# Interface mutations in a nanobody against fungal thioredoxin-1

Target, fungal thioredoxin-1: MVKQVSDSSEFKSIVCQDKLVVVDFFATWCGPCKAIAPKFEQFSNTYSDATFIKVDVDQLSEIAAEAGVHAMPSFFLYKNGEKIEEIVGANPAKLEASIKANL

Starting nanobody, numbered sequentially along the chain: QVQLQESGGGLVQAGGSLRLSCAASGRTSSLLIMGWFRQAPGKEREFVAAVGLSTGITYYADSVKGRFTISRDNAKNTVFLQMNSLKPEDTAVYYCAGTTTKSDADSPSEYKYWGKGTQVTVSS

A model of the two together, with the target as the first chain:
């Protein structure tokens, strides 16, 4: 399941885990963000050893800026509070490969 | 009421570059998203790119990704479209658009404000 993060302290708490955290940075006005969302949900069920969250860049704009989000959609992978990978754009094959590589 | 005015269109050879500008005036504080659409003869208006005005975060149609860059200058209420590596199929009238809602930015029906358009012609 994919949890939408509600505030910055929640985001920081989640990404500091020592397991893989996969973050979907999205906007409600972004068509490809909506189109890839079912695939991201599917990955959250398939790769249950990782934590999957999503962030609305307009609601949590400070977090999106601090993370370095510039284009939609963006998928950032975290371990132990560090961003270890960025996947920019709606490329589910590349995203899946990156998730597998960093479990 | 918001008025949008495009500039920067013209004739360019394939592989060349153009930079379009869209100046917004009037009650611009209500705008949330601005974008670019294009329309070739006999075709429907096609989404090109959009930018969220508060965050500067962008979104592109697949056909232009990697070649076009949308940007904003909030101090001047202006949005730009840098078009590189232009192809003959990019030939169209380019329209600037703005919306006051956070609806789908790639849908023309979601945009309330439109410019008159600027012609871009890419010769082979």
């Amino acid at each position: 399941m994919v949890k939408q993060v509600s505030d910055s302290s929640e985001f920081k708490s989640i990404v500091c885990q020592d397991k893989l955290v996969v973050v979907d940075f999205f906007a409600t006005w972004c068509g490809p963000c909506k189109a890839i969302a079912p695939k991201f949900e599917q990955f959250s069920n398939t790769y249950s050893d990782a934590t999957f969250i999503k962030v609305d860049v307009d609601q949590l704009s400070e977090i999106a800026a601090e993370a370095g989000v510039h284009a939609m959609p963006s998928f950032f992978l975290y371990k132990n509070g560090e961003k270890i990978e960025e996947i920019v754009g709606a490329n589910p094959a590349k995203l899946e490969a990156s998730i597998k590589a960093n479990l | 009421q918001v008025q949008l005015q495009e500039s920067g269109g013209g004739l360019v050879q394939a592989g060349g570059s153009l930079r379009l500008s869209c100046a917004a005036s009037g009650r611009t504080s209500s705008l949330l998203i601005m974008g670019w659409f294009r329309q070739a003869p006999g075709k429907e208006r096609e989404f090109v790119a959009a930018v969220g005005l508060s965050t500067g975060i962008t979104y592109y149609a697949d056909s232009v990704k990697g070649r076009f860059t949308i940007s904003r200058d909030n101090a001047k209420n202006t949005v730009f479209l840098q078009m590189n590596s232009l192809k003959p199929e990019d030939t169209a009238v380019y329209y600037c658009a703005g919306t006051t809602t956070k609806s789908d930015a790639d849908s023309p029906s979601e945009y309330k404000y439109w410019g008159k358009g600027t012609q871009v012609t890419v010769s082979s």

Binding was never measured, and all structures and outcomes described here are computational predictions.

## 1. I to R at position 57

Binder I57, in CDR2, lay against target V57, V69, H70, A71 and M72. With arginine in place, the binder was predicted to underperform the incumbent, the starting design. No reliable pose emerged, possibly because this largely nonpolar patch accommodates a long, charged side chain poorly.

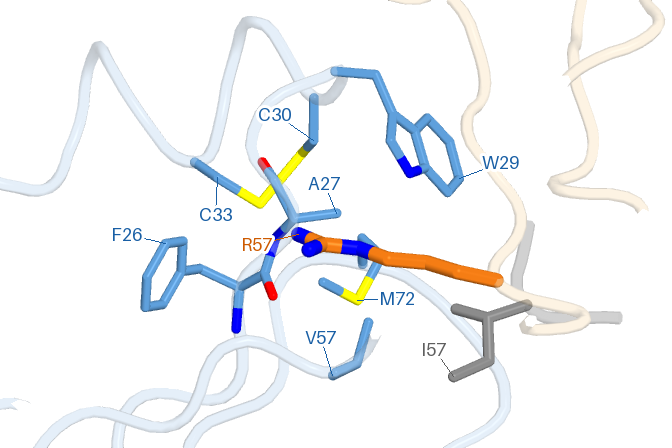
I to R at position 57, overlaid on the incumbent's pose near target W29, V57 and M72, with the old side chain gray, the new one orange and target residues blue. Here and below, any dashes link polar atoms that lie close in one sampled model; the text goes by what most predictions agree on, which may be fewer bonds.

## 2. S to V at position 103

Binder S103, in CDR3, only grazed target W29. Our model suggested that valine hindered recognition of the target. The binding mode became uncertain, a result that so marginal a contact did not explain.

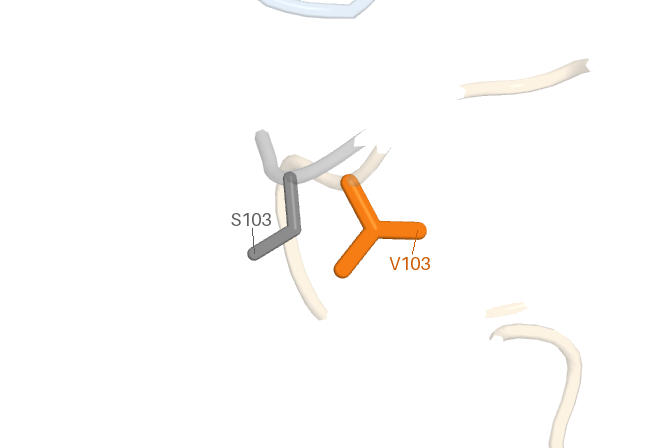
S to V at position 103, with no target residue near enough to draw.

## 3. T to I at position 58 and A to Y at position 105

Binder T58 (CDR2) formed main-chain hydrogen bonds with target H70 and M72. Binder A105 (CDR3) bonded likewise to target W29 and rested against it. When both were mutated, predicted affinity fell. The complex could not be modelled reliably. Tyrosine may have crowded W29, but neither mutation was tested alone.

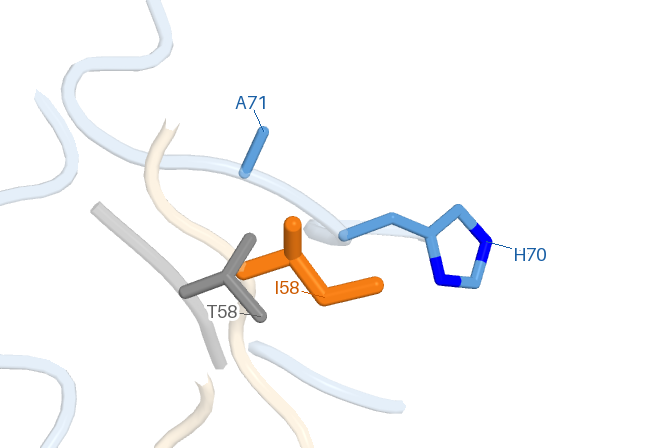
T to I at position 58, beside target H70 and A71.

## 4. S to L at position 103 and A to P at position 105

Both original residues met target W29, S103 lightly and A105 closely. The binder with leucine and proline was a weaker predicted hit than the incumbent. Its placement was unresolved. Proline restricts the backbone and lacks an amide hydrogen, so it may have disturbed the bond to W29, although leucine could also have contributed.

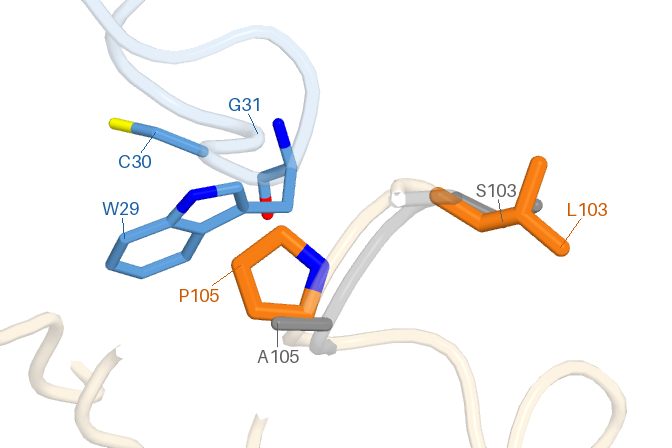
S to L at position 103 and A to P at position 105, overlaid on the incumbent's pose near target W29, C30 and G31.

## 5. Y to L at position 59 and A to L at position 105

Binder Y59, in CDR2, covered target W29, C30 and P32, while binder A105 adjoined W29. The paired substitutions reduced predicted affinity and left no dependable pose. Loss of the broad aromatic ring, added bulk at position 105, or both may have been responsible.

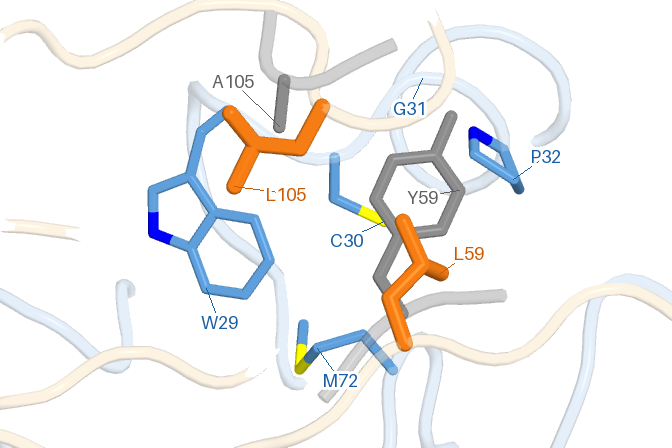
Y to L at position 59 and A to L at position 105, near target W29, C30 and P32.

## 6. G to N at position 52

Binder G52, in CDR2, made glancing contact with target W29. The model indicated that asparagine weakened the interface. New contacts could not be assigned, but there may be little room for a side chain so near the target's indole ring.

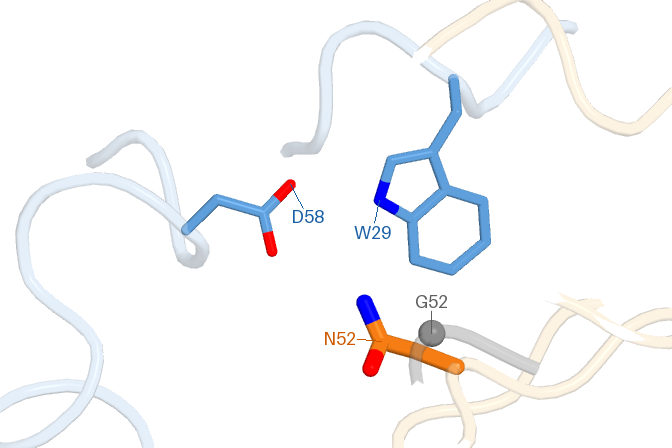
G to N at position 52, near target W29 and D58.

## 7. I to V at position 57

This mutation shortened binder I57, which contacted target V57 and the loop from V69 to M72. With valine in place, the binder was predicted to outperform the incumbent, and it became the new incumbent. Valine sat against target W29, V57 and M72. The smaller branched side chain probably fitted closer to W29 while keeping the site nonpolar.

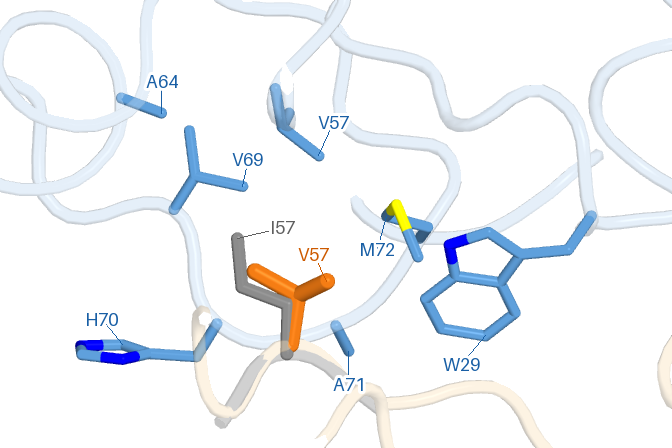
I to V at position 57, among target W29, V57, V69 and M72.

## 8. I to V at position 33 and S to I at position 103

Binder I33, in CDR1, leaned on target W29, which binder S103 only brushed. Our model suggested that the pair greatly hindered recognition. No trustworthy pose remained. Reduced packing at position 33 and a nonpolar residue at position 103 were both plausible causes.

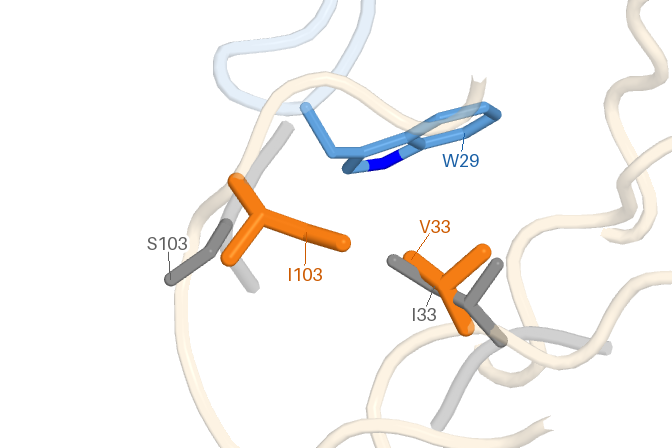
I to V at position 33 and S to I at position 103, with target W29.

## 9. K to S at position 102

Binder K102, in CDR3, lay against target D58 and formed a salt bridge with it. On mutation to serine, predicted affinity fell sharply. The binder could not be placed with confidence, probably because short, neutral serine cannot replace that charge pairing.

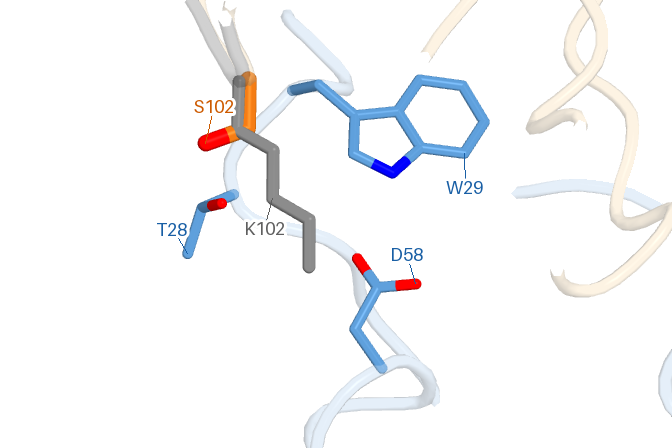
K to S at position 102, near target T28, W29 and D58.

## 10. V to A at position 57

Binder V57 contacted target W29, V57 and M72. The binder with alanine was a far weaker predicted hit than the incumbent. Its pose was uncertain, and a lone methyl group was probably too small to fill this hydrophobic site.

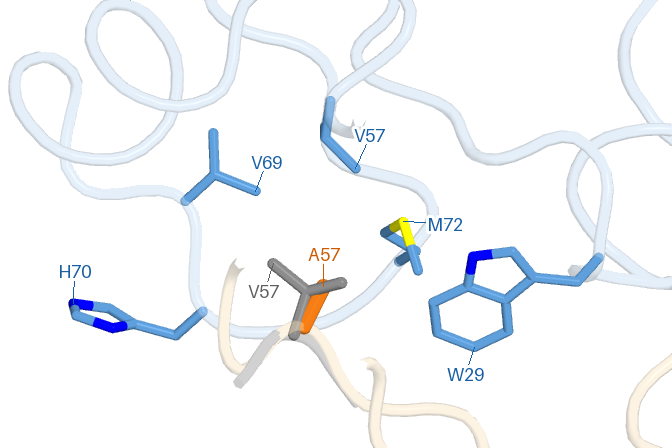
V to A at position 57, among target W29, V57 and M72.

## 11. D to Y at position 104 and A to I at position 105

Binder D104, in CDR3, formed a salt bridge with K34 on a target helix, and binder A105 was bonded to the backbone of target W29. These substitutions greatly reduced predicted affinity. No clear binding mode was found. Tyrosine removed the negative charge and isoleucine may have crowded W29, but their effects could not be separated.

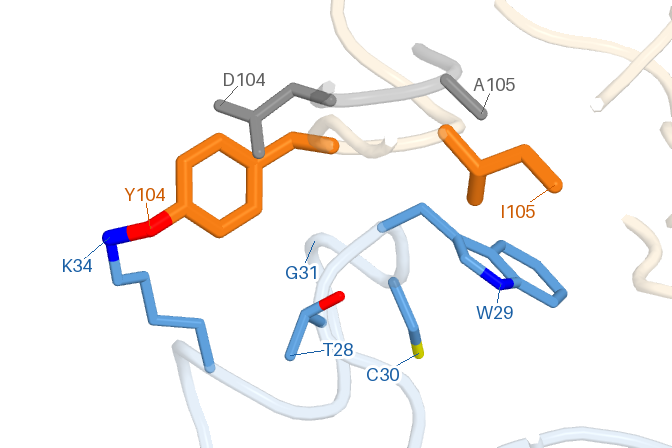
D to Y at position 104 and A to I at position 105, near target W29 and K34.

## 12. A to R at position 105

Binder A105, which nestled against target W29, was mutated alone. The model indicated that arginine severely weakened the interface, and it gave no reliable pose. As with the earlier replacements here, the result was consistent with a need for a small residue that lets the backbones approach and hydrogen-bond.

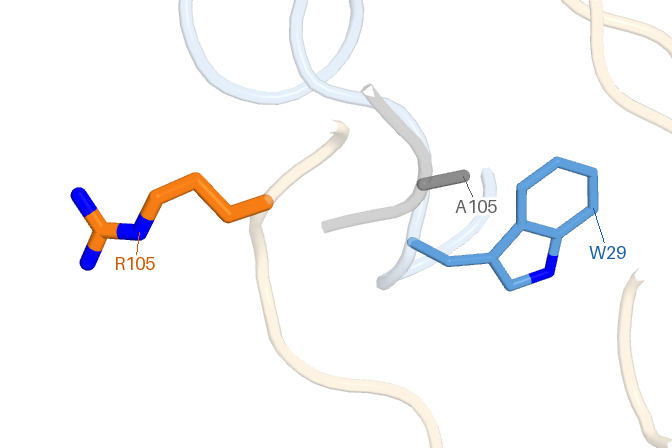
A to R at position 105, overlaid on the incumbent's pose beside target W29.

## 13. V to I at position 57 and S to D at position 107

Binder V57 touched target W29, V57 and M72, whereas binder S107 (CDR3) had no consistent contact. With both mutations in place, the binder was predicted to underperform the incumbent. Isoleucine met target V57, A71 and M72 but no longer packed against W29, and aspartate found no stable partner. The return to isoleucine was the likelier cause, given variant 7.

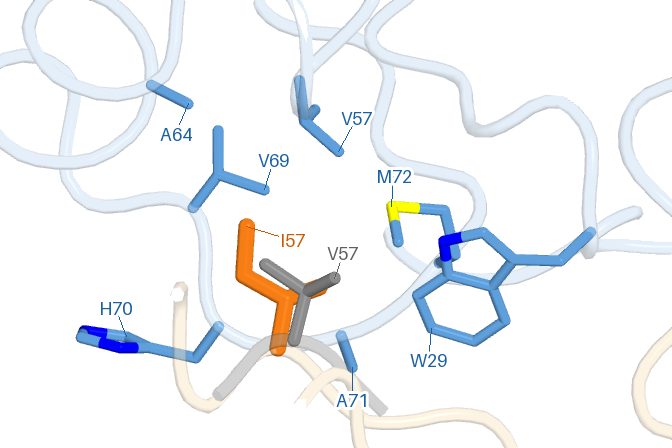
V to I at position 57, among target W29, V57, A71 and M72.

## 14. V to I at position 57 and K to H at position 112

Binder V57 occupied the patch beside target W29, while binder K112 (CDR3) made no lasting contact. Our model suggested that these mutations hindered recognition. The resulting contacts were uncertain. Isoleucine may again have fitted less well, although an effect of histidine could not be excluded.

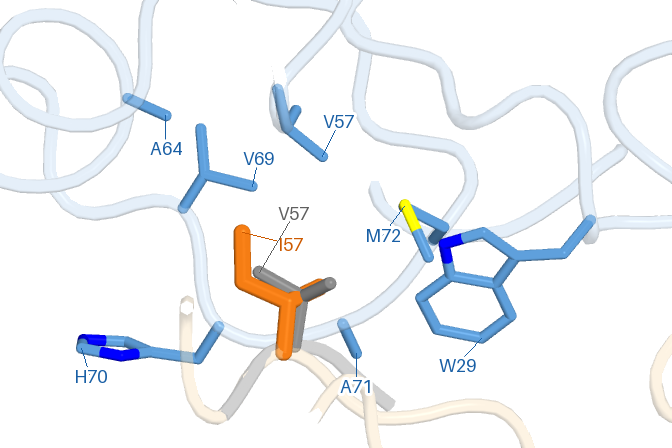
V to I at position 57, near target W29, V57, V69 and M72.

## 15. I to V at position 33 and Y to D at position 59

Binder I33 and Y59 both touched target W29, and Y59 also reached target C30 and P32. When both were mutated, predicted affinity fell steeply. No credible pose was obtained. Aspartate would put a charge against a nonpolar surface, but valine at position 33, shared with variant 8, may also have been costly.

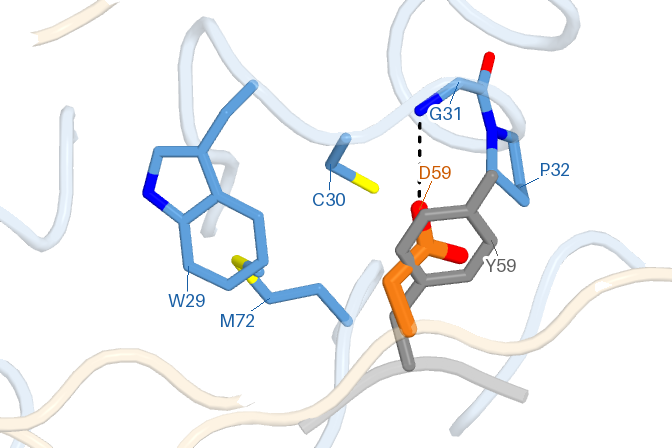
Y to D at position 59, near target W29, C30 and P32.

## 16. T to V at position 58

Binder T58 paired its backbone with target H70 and M72, and its hydroxyl also bonded to the H70 backbone. The binder with valine was a far stronger predicted hit and became the incumbent. Valine kept the main-chain bonds and added packing against target A71. A methyl group apparently suited this spot better than the similarly sized hydroxyl, despite the lost hydrogen bond.

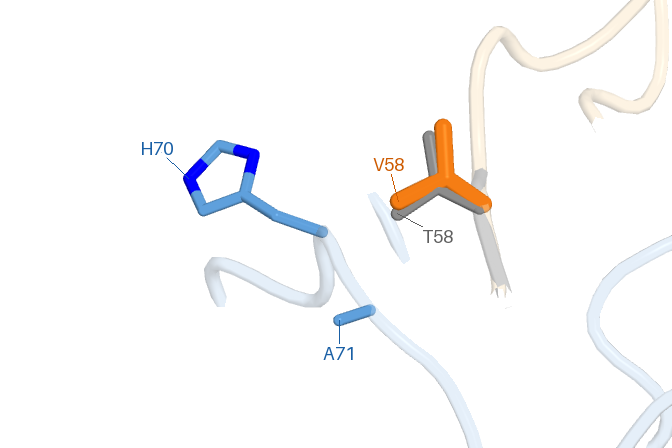
T to V at position 58, beside target H70 and A71.

## 17. K to R at position 102

Binder K102 supplied the salt bridge to target D58. The arginine substitution was roughly neutral for predicted affinity, so the incumbent was retained. Arginine preserved the bridge and also lay against target W29. The conserved charge seemed to matter more than the added packing.

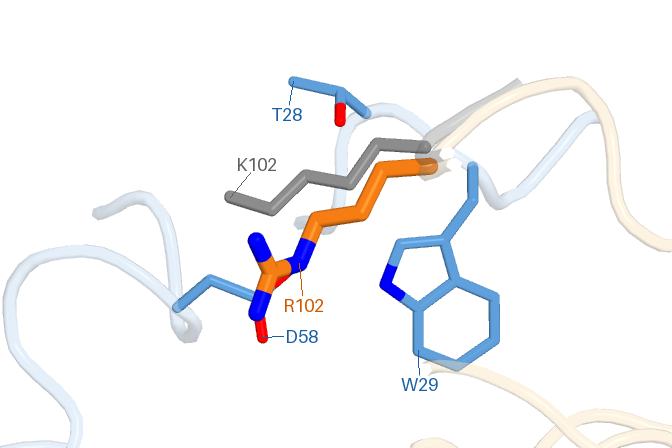
K to R at position 102, near target T28, W29 and D58.

## 18. K to R at position 102 and S to N at position 103

Binder K102 paired with target D58, and binder S103 skimmed target W29. The model indicated that these mutations strengthened the interface, and both were kept. R102 made the contacts seen in variant 17 and added a backbone hydrogen bond to target T28, while N103 still only grazed W29. Because arginine alone was neutral, asparagine may have helped indirectly by shaping the loop, although it was not tested without arginine.

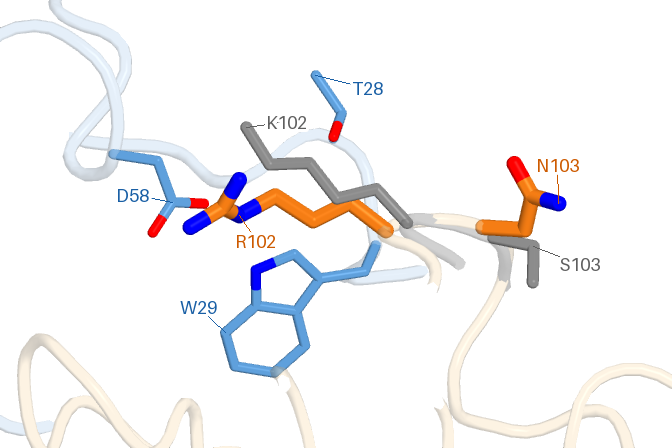
K to R at position 102 and S to N at position 103, near target T28, W29 and D58.

## Best design and target preferences

Variant 18 was the best design overall and was predicted to be far better than the start. It carried I to V at position 57, T to V at position 58, K to R at position 102 and S to N at position 103.

Final nanobody: QVQLQESGGGLVQAGGSLRLSCAASGRTSSLLIMGWFRQAPGKEREFVAAVGLSTGVVYYADSVKGRFTISRDNAKNTVFLQMNSLKPEDTAVYYCAGTTTRNDADSPSEYKYWGKGTQVTVSS

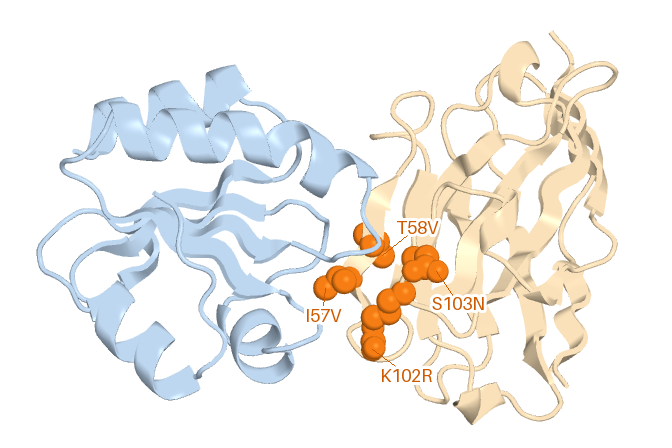
The final complex, with the target pale blue, the binder pale orange and the mutated side chains as orange spheres.

The predictions favored a binder that surrounds target W29 with I33, V57, Y59, R102 and A105. In CDR2, they preferred valine at position 57 for the nonpolar patch around target M72, and valine at position 58, where backbone bonds to target H70 and M72 accompanied packing against A71. In CDR3, they favored a long, positive side chain at position 102 facing target D58, best as arginine followed by asparagine, and a small residue at position 105. Binder I33, the aromatic Y59 and the acidic D104, which paired with target K34, appeared worth keeping, although each was changed only alongside another mutation.

The predictions argued against arginine, alanine or a return to isoleucine at position 57, asparagine in place of G52, and a short, neutral residue at position 102. They also disfavored hydrophobic residues at position 103 and bulk at position 105, partly on the evidence of paired mutations.